An exposed leucine, set in a loop just ahead of a strand, is the landmark of this site on an AIM24 family protein from Acidithiobacillus. The binder is a 120-residue nanobody (VHH) that gathers several side chains around it.

Target sequence: MEPKLLTSAKMGGHGGIRFRLDGELTPVLTLDLGPLSFVLFEHHTLLWKDQKTIISATSPKSARSFWDRPSWLMMASGPGSLSLSRDCVGKIFGVSLHDGDTLLAPTPHFLAASGAVHIESFSGESDGPWVTGDTASSIDRFSVVGDAEGLVWLHGHGDVWELTLAKGESLDLDPGAWIARDSSIQWESIGLGSLSTDLAAGANWGICRAQGPGTIWMQSGGVGLARW

Starting nanobody: DVQLVESGGGLVQAGGSLRLSCAASGFTDDLGVMYWGRQAPGKGREWVSGIIVRSGRTAYASSVKGRFTISRDNAKNTLYLQMNNLKPEDTALYYCAKSPGNDPNAPLYWGQGTQVTVSS

This is the structural model for those sequences.
């Protein structure tokens, strides 16, 4: 098994939302919202919008309010359009969620989600594995309510790679390569000594082990650091 | 727990007006879309009107546009449907519903409904 370069659809639809991906180096996600359609999105990702598109803040009311600084989940209501991006070189891709699916991703990768997606944020080690470092990180957990379908758009630095692991399969990776994973992926930190005695002698370097079953999404441009 | 309770139905003559109410309780957030739907005897459910809870944006089925007005009182967490110029074909069981997403045909919660009967 080996990670594969992710190619994602450049346009599509989801409920009353139509989306389009443009751009090569700093891609832009454009969402066209129909009547009674809305998306949830990260505040700092808005580039431009139609005048008639209404933006409103949501109430923080769950684990998303944990931590050392506030995080605001915004809502855009149709009819109208908006365009979103991160201000760094990378790729935008969508992950579909169905009943029973749970996706985990560090908060800086989140861009937008369709309205049926439930988003919880938590910091550190409260309920799940996460990569430790100098930055306090929050993890977003994505799920859907009932038998609805959801779509989550994420951003990865550089190119995005995908690997689906079967039960009993694993991958060792740098913590900075991780964008998102199914919650079924088991995750653990591995000390340098379990890799090689030569590495343990002089390095402050950690490795994570992802164990299937499940899918993991990875980035080639974010190695070692979740700095922003 | 989550409940949606409709009221305000009744018998009215054609051309008349009614105002329906839907009291909502047990919700922990203010996201999603609330709807009025209706079901006439022997027919399937029909979407009537909806409102995005947080933003207040509304939409209407073409059969009722211009005659019905949806609104919501945030403080009372109550959804309203003002129905004017009623016609016999508006006779139906009217229900309110809530969905977390964009699909008005897949609500997660709905009430038992209130009967509206329009006589000719």
């Amino acid at each position: 098994m080996e990670p594969k370069l992710l190619t994602s659809a450049k346009m599509g639809g989801h409920g009353g939302i139509r989306f389009r991906l443009d751009g090569e180096l700093t891609p832009v996600l454009t969402l066209d919202l129909g009547p009674l359609s809305f998306v949830l999105f990260e505040h700092h990702t808005l580039l431009w919008k139609d005048q008639k598109t209404i933006i409103s803040a949501t109430s923080p009311k769950s684990a998303r309010s944990f931590w050392d600084r506030p995080s605001w989940l915004m809502m855009a209501s149709g009819p109208g359009s908006l365009s979103l991006s991160r201000d760094c070189v990378g790729k935008i891709f969508g992950v579909s969620l169905h009943d029973g699916d749970t996706l985990l991703a560090p908060t800086p990768h989140f861009l937008a989600a369709s309205g049926a997606v439930h988003i919880e944020s938590f910091s550190g080690e409260s309920d799940g594995p996460w990569v430790t470092g100098d930055t306090a990180s929050s993890i977003d957990r994505f799920s859907v309510v009932g038998d609805a379908e959801g779509l989550v758009w994420l951003h990865g630095h550089g190119d995005v790679w995908e690997l689906t692991l079967a039960k009993g399969e694993s991958l060792d990776l740098d913590p900075g390569a991780w964008i998102a994973r199914d919650s079924s992926i088991q995750w653990e930190s591995i000390g340098l000594g379990s890799l090689s005695t030569d590495l343990a002698a002089g390095a402050n370097w950690g490795i994570c082990r992802a164990q299937g079953p499940g899918t993991i999404w990875m980035q080639s441009g974010g190695v070692g650091l979740a700095r922003w | 727990d989550v409940q949606l309770v409709e009221s305000g139905g009744g018998l009215v003559q054609a051309g008349g007006s009614l105002r329906l109410s839907c009291a909502a309780s047990g919700f922990t957030d203010d996201l999603g879309v609330m709807y009025w739907g209706r079901q006439a005897p022997g027919k399937g459910r029909e979407w009537v009107s909806g409102i995005i809870v947080r933003s207040g944006r509304t939409a209407y089925a073409s059969s009722v546009k211009g005659r019905f007005t949806i609104s919501r009182d945030n403080a009372k967490n109550t959804l309203y449907l003002q129905m004017n110029n009623l016609k016999p074909e508006d006779t139906a069981l009217y229900y309110c519903a809530k969905s977390p997403g964009n699909d008005p045909n897949a609500p997660l919660y709905w009430g038992q409904g209130t009967q509206v009967t329009v006589s000719s």

All structures and outcomes here are computed, with each verdict resting on a predicted interface and none on an experiment. Residues are numbered sequentially along each chain, not by an antibody scheme.

In the starting design, that leucine, target Leu36, is surrounded by the binder's Val33 and Tyr35 from CDR1, Trp47 from the framework, and Ile52 and Ala59 from CDR2. CDR2 also makes hydrogen bonds through Arg54, Ser55 and Arg57, while Asn102 in CDR3 reaches the backbone of target Phe38. Each mutant is made from the running best and compared with it, beginning with this design.

## Mutant 1: Thr28Ile

Thr28Ile is predicted to bind about as well as the starting design. Neither threonine nor isoleucine keeps a steady contact with the target from this CDR1 position, so the added hydrophobic surface probably has nothing to act on. Thr28 stays.

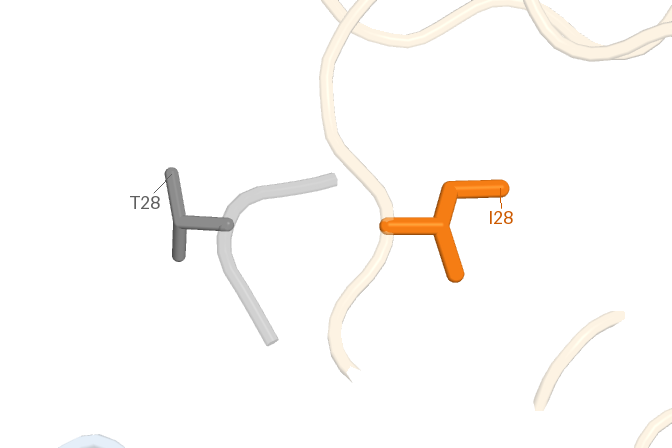
Thr28Ile, with the old binder laid onto the new pose, the old side chain gray and the new one orange; target residues, blue in these close-ups, are too distant to appear here. Throughout, dashed lines are the polar contacts of just the one model drawn; the description keeps to bonds found in a majority of the models.

## Mutant 2: Asn102Val

Asn102Val is computed to be strongly unfavorable. The CDR3 asparagine lies against target Ile17 and Ser37 and hydrogen bonds to the backbone of Phe38. With valine, the nanobody cannot be placed reliably on the target. Valine has no amide for that bond and branches close to its own backbone, so lost polarity, an awkward shape or both could be responsible.

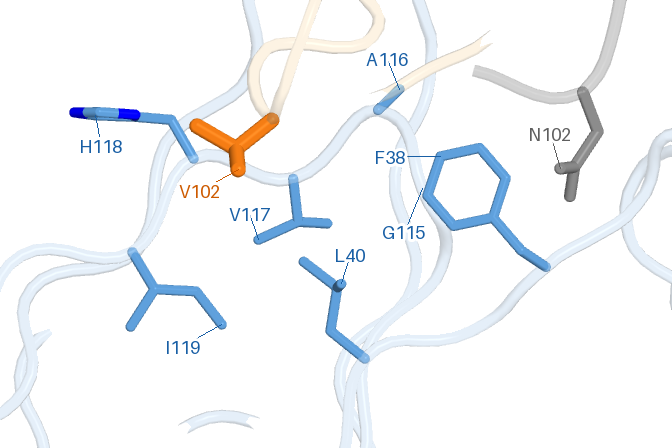
Asn102Val laid onto the earlier pose, near target Phe38, Leu40, Gly115 and Ala116.

## Mutant 3: Ile52Phe+Ala59Val

The Ile52Phe+Ala59Val mutant is expected to be a much weaker binder. Both original CDR2 residues touch target Leu36, and once they are enlarged no dependable binding arrangement emerges. The replacements are still hydrophobic, which suggests crowding around the leucine, although the effect cannot be assigned to either one.

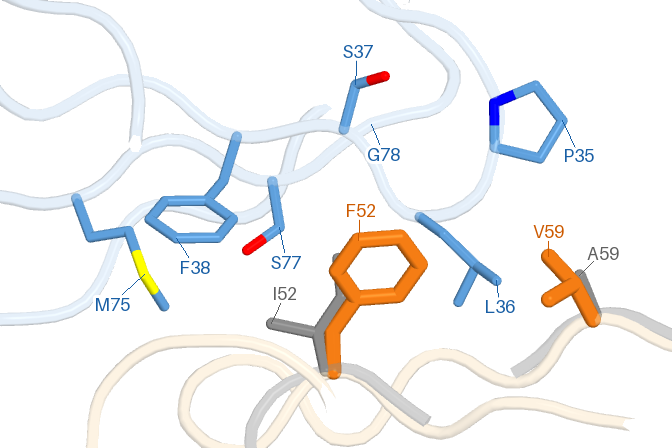
Ile52Phe+Ala59Val superimposed on the earlier pose, with target Leu36, Phe38, Met75 and Ser77.

## Mutant 4: Arg57Gln+Gly101Leu

With Arg57Gln+Gly101Leu, the nanobody is predicted to bind far worse. Arg57 in CDR2 hydrogen bonds to the target backbone at Lys52, Ser77 and Gly78 and rests against Ile54. Gly101 in CDR3 only grazes target Phe38, Gly115 and Ala116.

The mutant's position is too uncertain to read new contacts from. Glutamine, shorter and neutral, is unlikely to reproduce the spread of bonds from a guanidinium group, and leucine may not fit where glycine sits. Either could account for the loss.

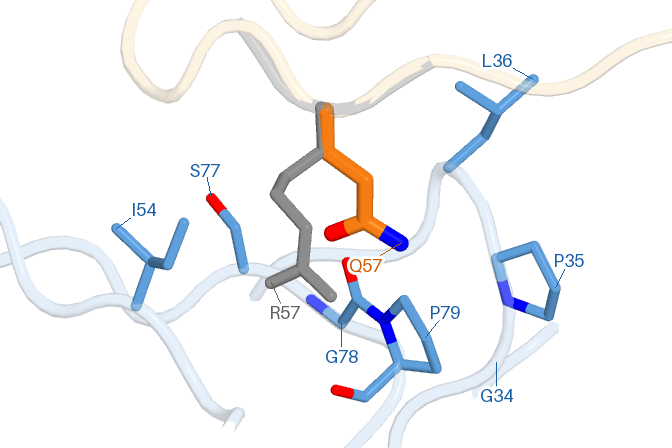
Arg57Gln laid onto the earlier pose, beside target Leu36, Ile54, Ser77 and Gly78.

## Mutant 5: Ser55Tyr

Ser55Tyr is computed to be highly unfavorable. The small hydroxyl of this CDR2 serine hydrogen bonds to target Ser77, whereas the tyrosine version has no well-defined place on the target. Tyrosine also has a hydroxyl, but holds it at the far end of a ring, probably too far out for the same bond and with too much bulk behind it.

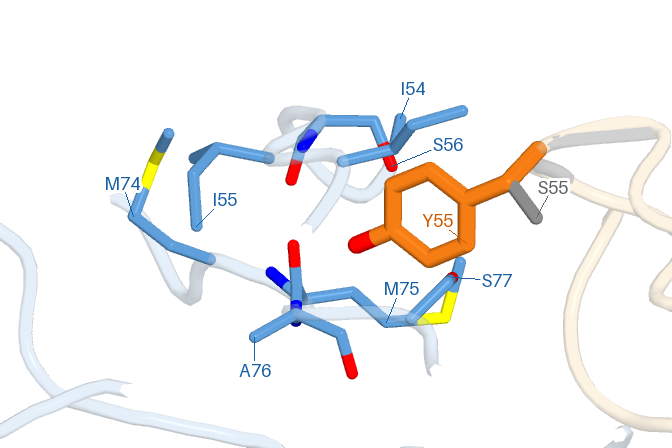
Ser55Tyr overlaid on the earlier pose, with target Ile54, Ser56, Met75 and Ser77.

## Mutant 6: Ile52Gln

A much weaker binder is expected from Ile52Gln. Isoleucine gives target Leu36 a compact, nonpolar neighbor, and with glutamine the modelled complex becomes unreliable. A likely reason is that an amide gives up water beside the leucine and receives no hydrogen bond from that side chain in return. Position 52 is therefore sensitive even when Ala59 is left alone.

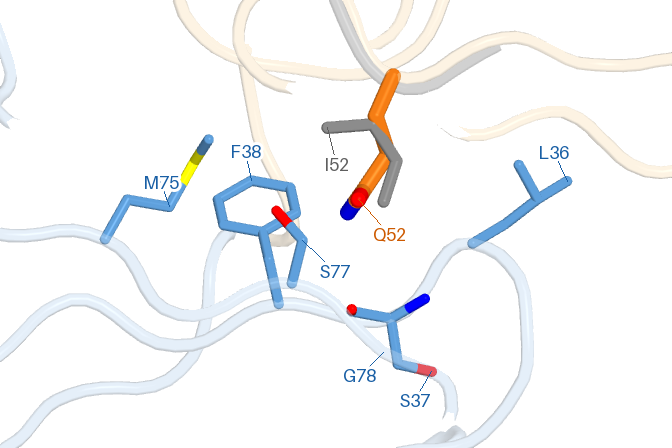
Ile52Gln laid onto the earlier pose, among target Leu36, Phe38, Met75 and Ser77.

## Mutant 7: Thr28Ser+Gly50Arg

Thr28Ser+Gly50Arg is predicted to bind far worse. Binder Thr28 has no lasting target contact, and Gly50 in CDR2 just brushes target Leu36. The mutant yields no trustworthy complex. Since position 28 tolerates isoleucine, suspicion falls on the arginine, which would bring a long, charged chain into the hydrophobic cluster. The pair does not isolate it, however.

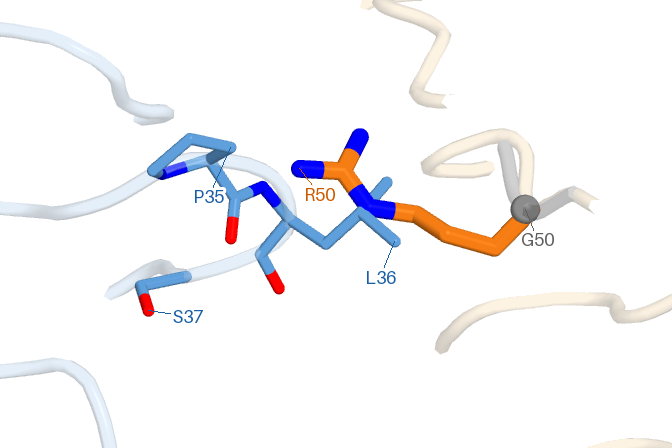
Gly50Arg superimposed on the earlier pose, next to target Pro35, Leu36 and Ser37.

## Mutant 8: Leu31Gly

Leu31Gly is computed to be unfavorable by a wide margin. This CDR1 leucine makes only glancing contact with target Thr58 and Met75, yet without its side chain the nanobody has no clear binding mode. The contacts do not explain so large an effect. Glycine may loosen a loop that the leucine helps to shape.

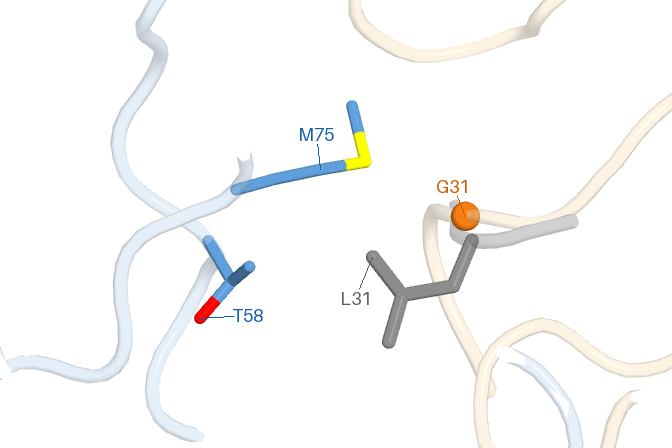
Leu31Gly laid onto the earlier pose, with target Thr58 and Met75.

## Mutant 9: Arg54Trp

Arg54Trp is predicted to bind worse. The CDR2 arginine hydrogen bonds to the backbone of target Ala57 and lies along Thr58 and Met75. Tryptophan keeps Met75 and spreads over target Phe38, Ser56, Ala76 and Ser77, giving up the hydrogen bond and the Thr58 contact. Binder Val33 also loses its contact with target Phe38.

The large ring seems to gain its new neighbors at the expense of existing packing. The starting design remains the running best.

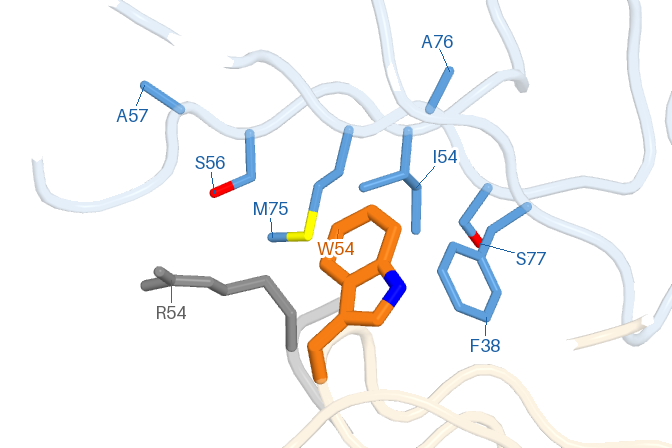
Arg54Trp with target Phe38, Ser56, Ala57, Met75, Ala76 and Ser77.

## Mutant 10: Asn102Gly+Leu108Ile

Asn102Gly+Leu108Ile is expected to be a stronger binder and becomes the running best, so both CDR3 substitutions are carried forward. Gly102 gives up the asparagine's packing against target Ile17 and Ser37 and its bond to Phe38, and only skims Leu36 and Phe38. At position 108, leucine's faint contact with target Val145 gives way to an isoleucine with no steady partner in this model.

These contacts do not explain the gain, and neither substitution can take the credit alone. The Asn102 hydrogen bond is evidently dispensable here. One reading that fits both glycine and valine at 102 is that the loop needs room or backbone freedom that a branched side chain denies it.

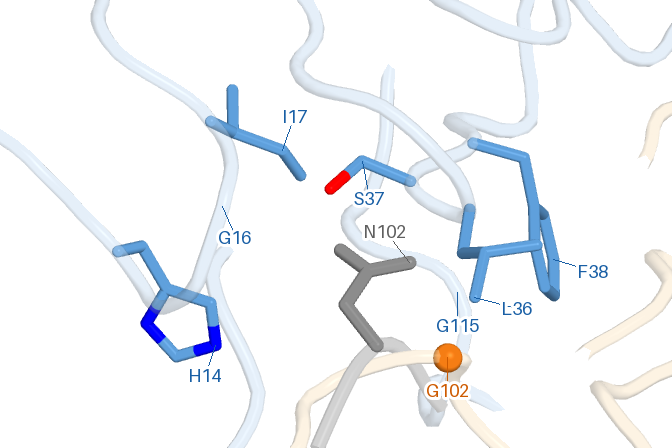
Asn102Gly with target Ile17, Leu36, Ser37 and Phe38.

## Mutant 11: Pro107Ala

Pro107Ala is computed to be roughly neutral. In the running best, this CDR3 proline leans on target Asp147 and Ala148, while alanine makes no consistent contact. That patch of target loop appears to contribute little. Pro107 is retained.

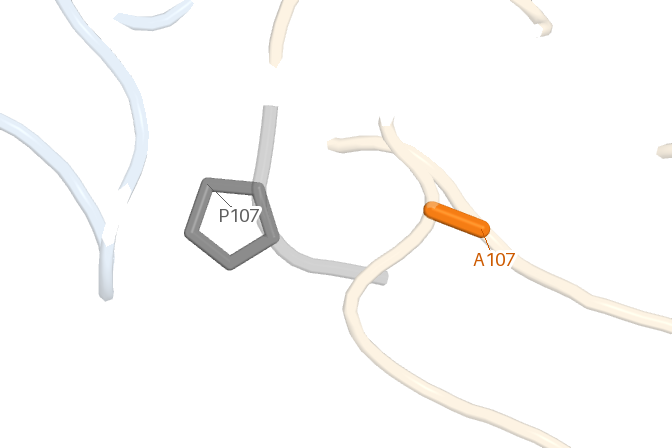
Pro107Ala, with the old binder laid onto the new pose and no target residue near enough to draw.

## Mutant 12: Ile52Trp+Pro100Glu

Combining Ile52Trp+Pro100Glu gives a design predicted to bind far worse. Binder Ile52 now touches target Ser77 as well as Leu36, and Pro100 in CDR3 sits against target Val145. The mutant does not settle convincingly on the site.

Tryptophan may overfill position 52, as suspected for phenylalanine, while glutamate replaces a rigid ring with a charge beside a nonpolar target residue. Their contributions cannot be separated.

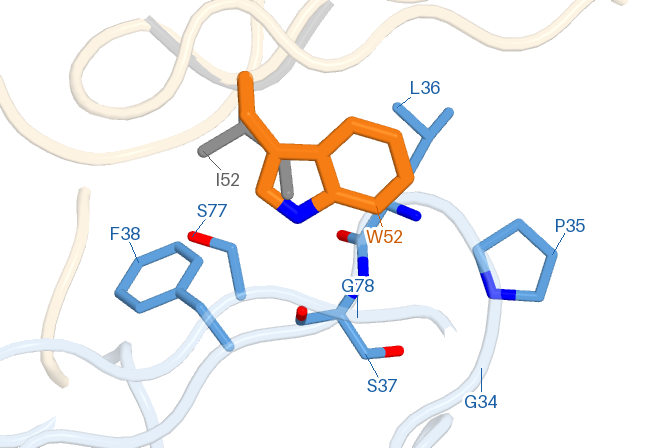
Ile52Trp overlaid on the earlier pose, with target Leu36, Phe38, Ser77 and Gly78.

## Mutant 13: Gly50Arg+Pro107Arg

Gly50Arg+Pro107Arg is computed to be very unfavorable. Beforehand, binder Gly50 lightly touches target Leu36 and Pro107 meets target Asp147 and Ala148. Afterward, the geometry of the complex is unresolved. Arginine at 107 could in principle pair with the aspartate, but nothing shows that it does. Gly50Arg is shared with mutant 7, which strengthens the case for crowding at Leu36 without proving it.

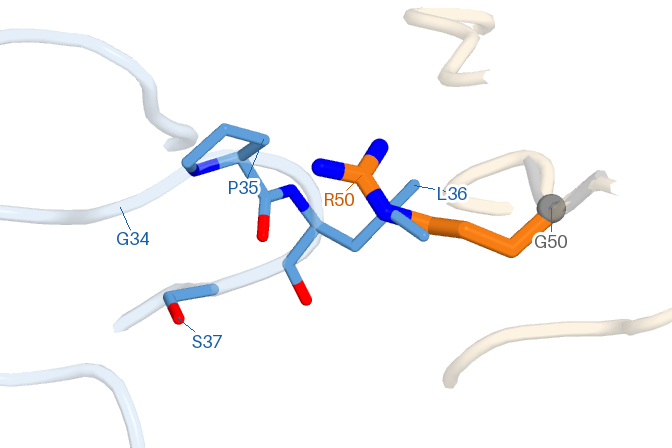
Gly50Arg laid onto the earlier pose, alongside target Gly34, Pro35, Leu36 and Ser37.

## Mutant 14: Gly50Lys+Arg57Ser

Gly50Lys+Arg57Ser is expected to make a far weaker binder. No reliable interface is available for it, but the old contacts suggest two problems. Lysine puts length and charge where glycine fits beside target Leu36, and serine is probably too short to bridge the backbone of target Lys52, Ser77 and Gly78 as Arg57 does. Either or both may matter.

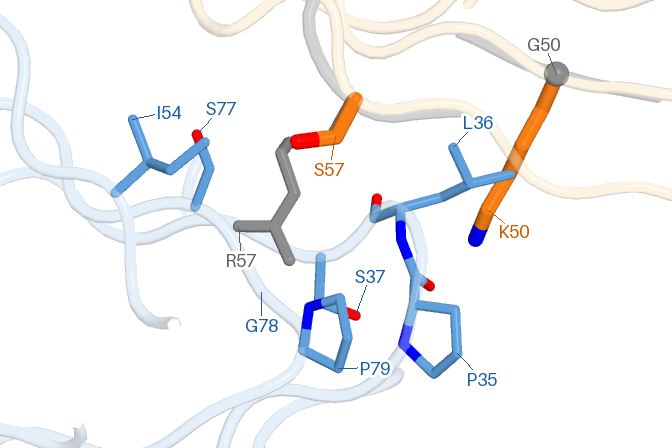
Gly50Lys+Arg57Ser superimposed on the earlier pose, with target Leu36, Ile54, Ser77 and Gly78.

## Mutant 15: Arg54Leu

Arg54Leu is predicted to bind better and is carried forward into the running best. Just before this substitution, the arginine hydrogen bonds to the backbone of target Ala57 and Thr58 and lies against Thr58 and Met75. Leucine drops the bonds, keeps both packing partners and adds target Ser56. Elsewhere, binder Leu31 gains a contact with target Leu40.

Set beside the tryptophan result, this suggests that shape matters as well as hydrophobicity. A medium aliphatic chain may cover Met75 without the cost of partly burying a charge or the disturbance of a broad ring.

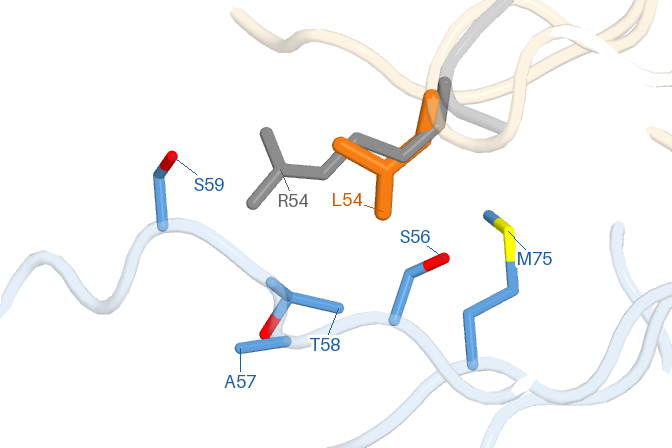
Arg54Leu with target Ser56, Ala57, Thr58 and Met75.

## Mutant 16: Ser55Arg

Ser55Arg is computed to be strongly unfavorable and is not kept. The serine still hydrogen bonds to target Ser77 in the running best, and arginine leaves the nanobody's placement in doubt. Arginine and tyrosine can both form hydrogen bonds, so their shared outcome points to size as the likely difficulty.

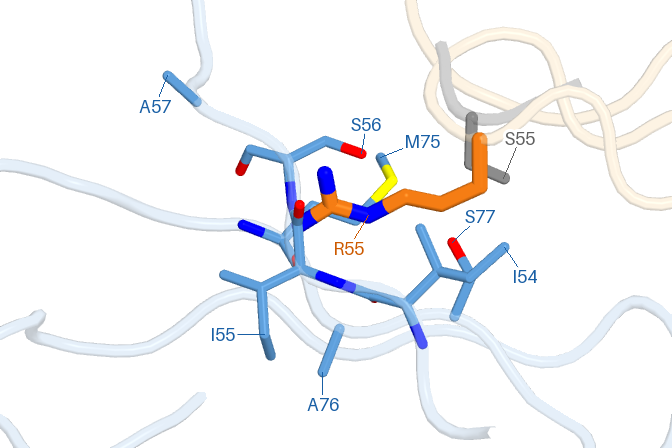
Ser55Arg laid onto the earlier pose, near target Ile54, Ser56, Met75 and Ser77.

## The overall best design

The best of the series carries Arg54Leu+Asn102Gly+Leu108Ile. It is predicted to bind far better than the starting design, and its interface is modelled with confidence.

Final nanobody: DVQLVESGGGLVQAGGSLRLSCAASGFTDDLGVMYWGRQAPGKGREWVSGIIVLSGRTAYASSVKGRFTISRDNAKNTLYLQMNNLKPEDTALYYCAKSPGGDPNAPIYWGQGTQVTVSS

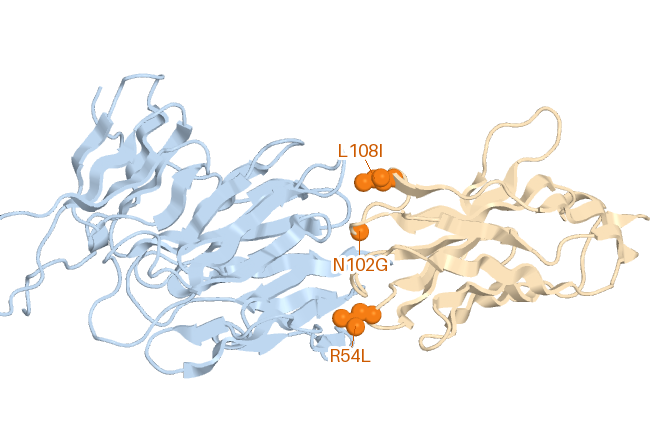
The whole final complex, with the target pale blue, the binder pale orange and the side chains that differ from the start as orange spheres.

## What this target wants

The predictions favor a close, nonpolar fit around target Leu36, supplied by binder Val33, Trp47, Ile52 and Ala59. Isoleucine is the preferred residue among those tried at 52: glutamine is unfavorable alone, and the aromatic replacements are unfavorable in pairs. Long, charged residues at Gly50 look best avoided, although that evidence also comes only from pairs.

Along the neighboring target strands, the models favor a small hydrogen-bonding serine at binder position 55, facing target Ser77, and leucine over arginine or tryptophan at 54, against target Ser56, Thr58 and Met75. They also support keeping Arg57 for its bonds to the target backbone, though it is never changed alone.

In CDR1, leucine is strongly preferred to glycine at 31 and ends up against target Leu40. In CDR3, the predictions favor Gly102 together with Ile108 and disfavor valine at 102, with Pro100 and Ile108 meeting target Val145 in the final model. Isoleucine at 28 and alanine at 107 make little computed difference. Overall, the predictions favor compact side chains that match the available space, and disfavor added bulk or charge next to target Leu36 and Ser77.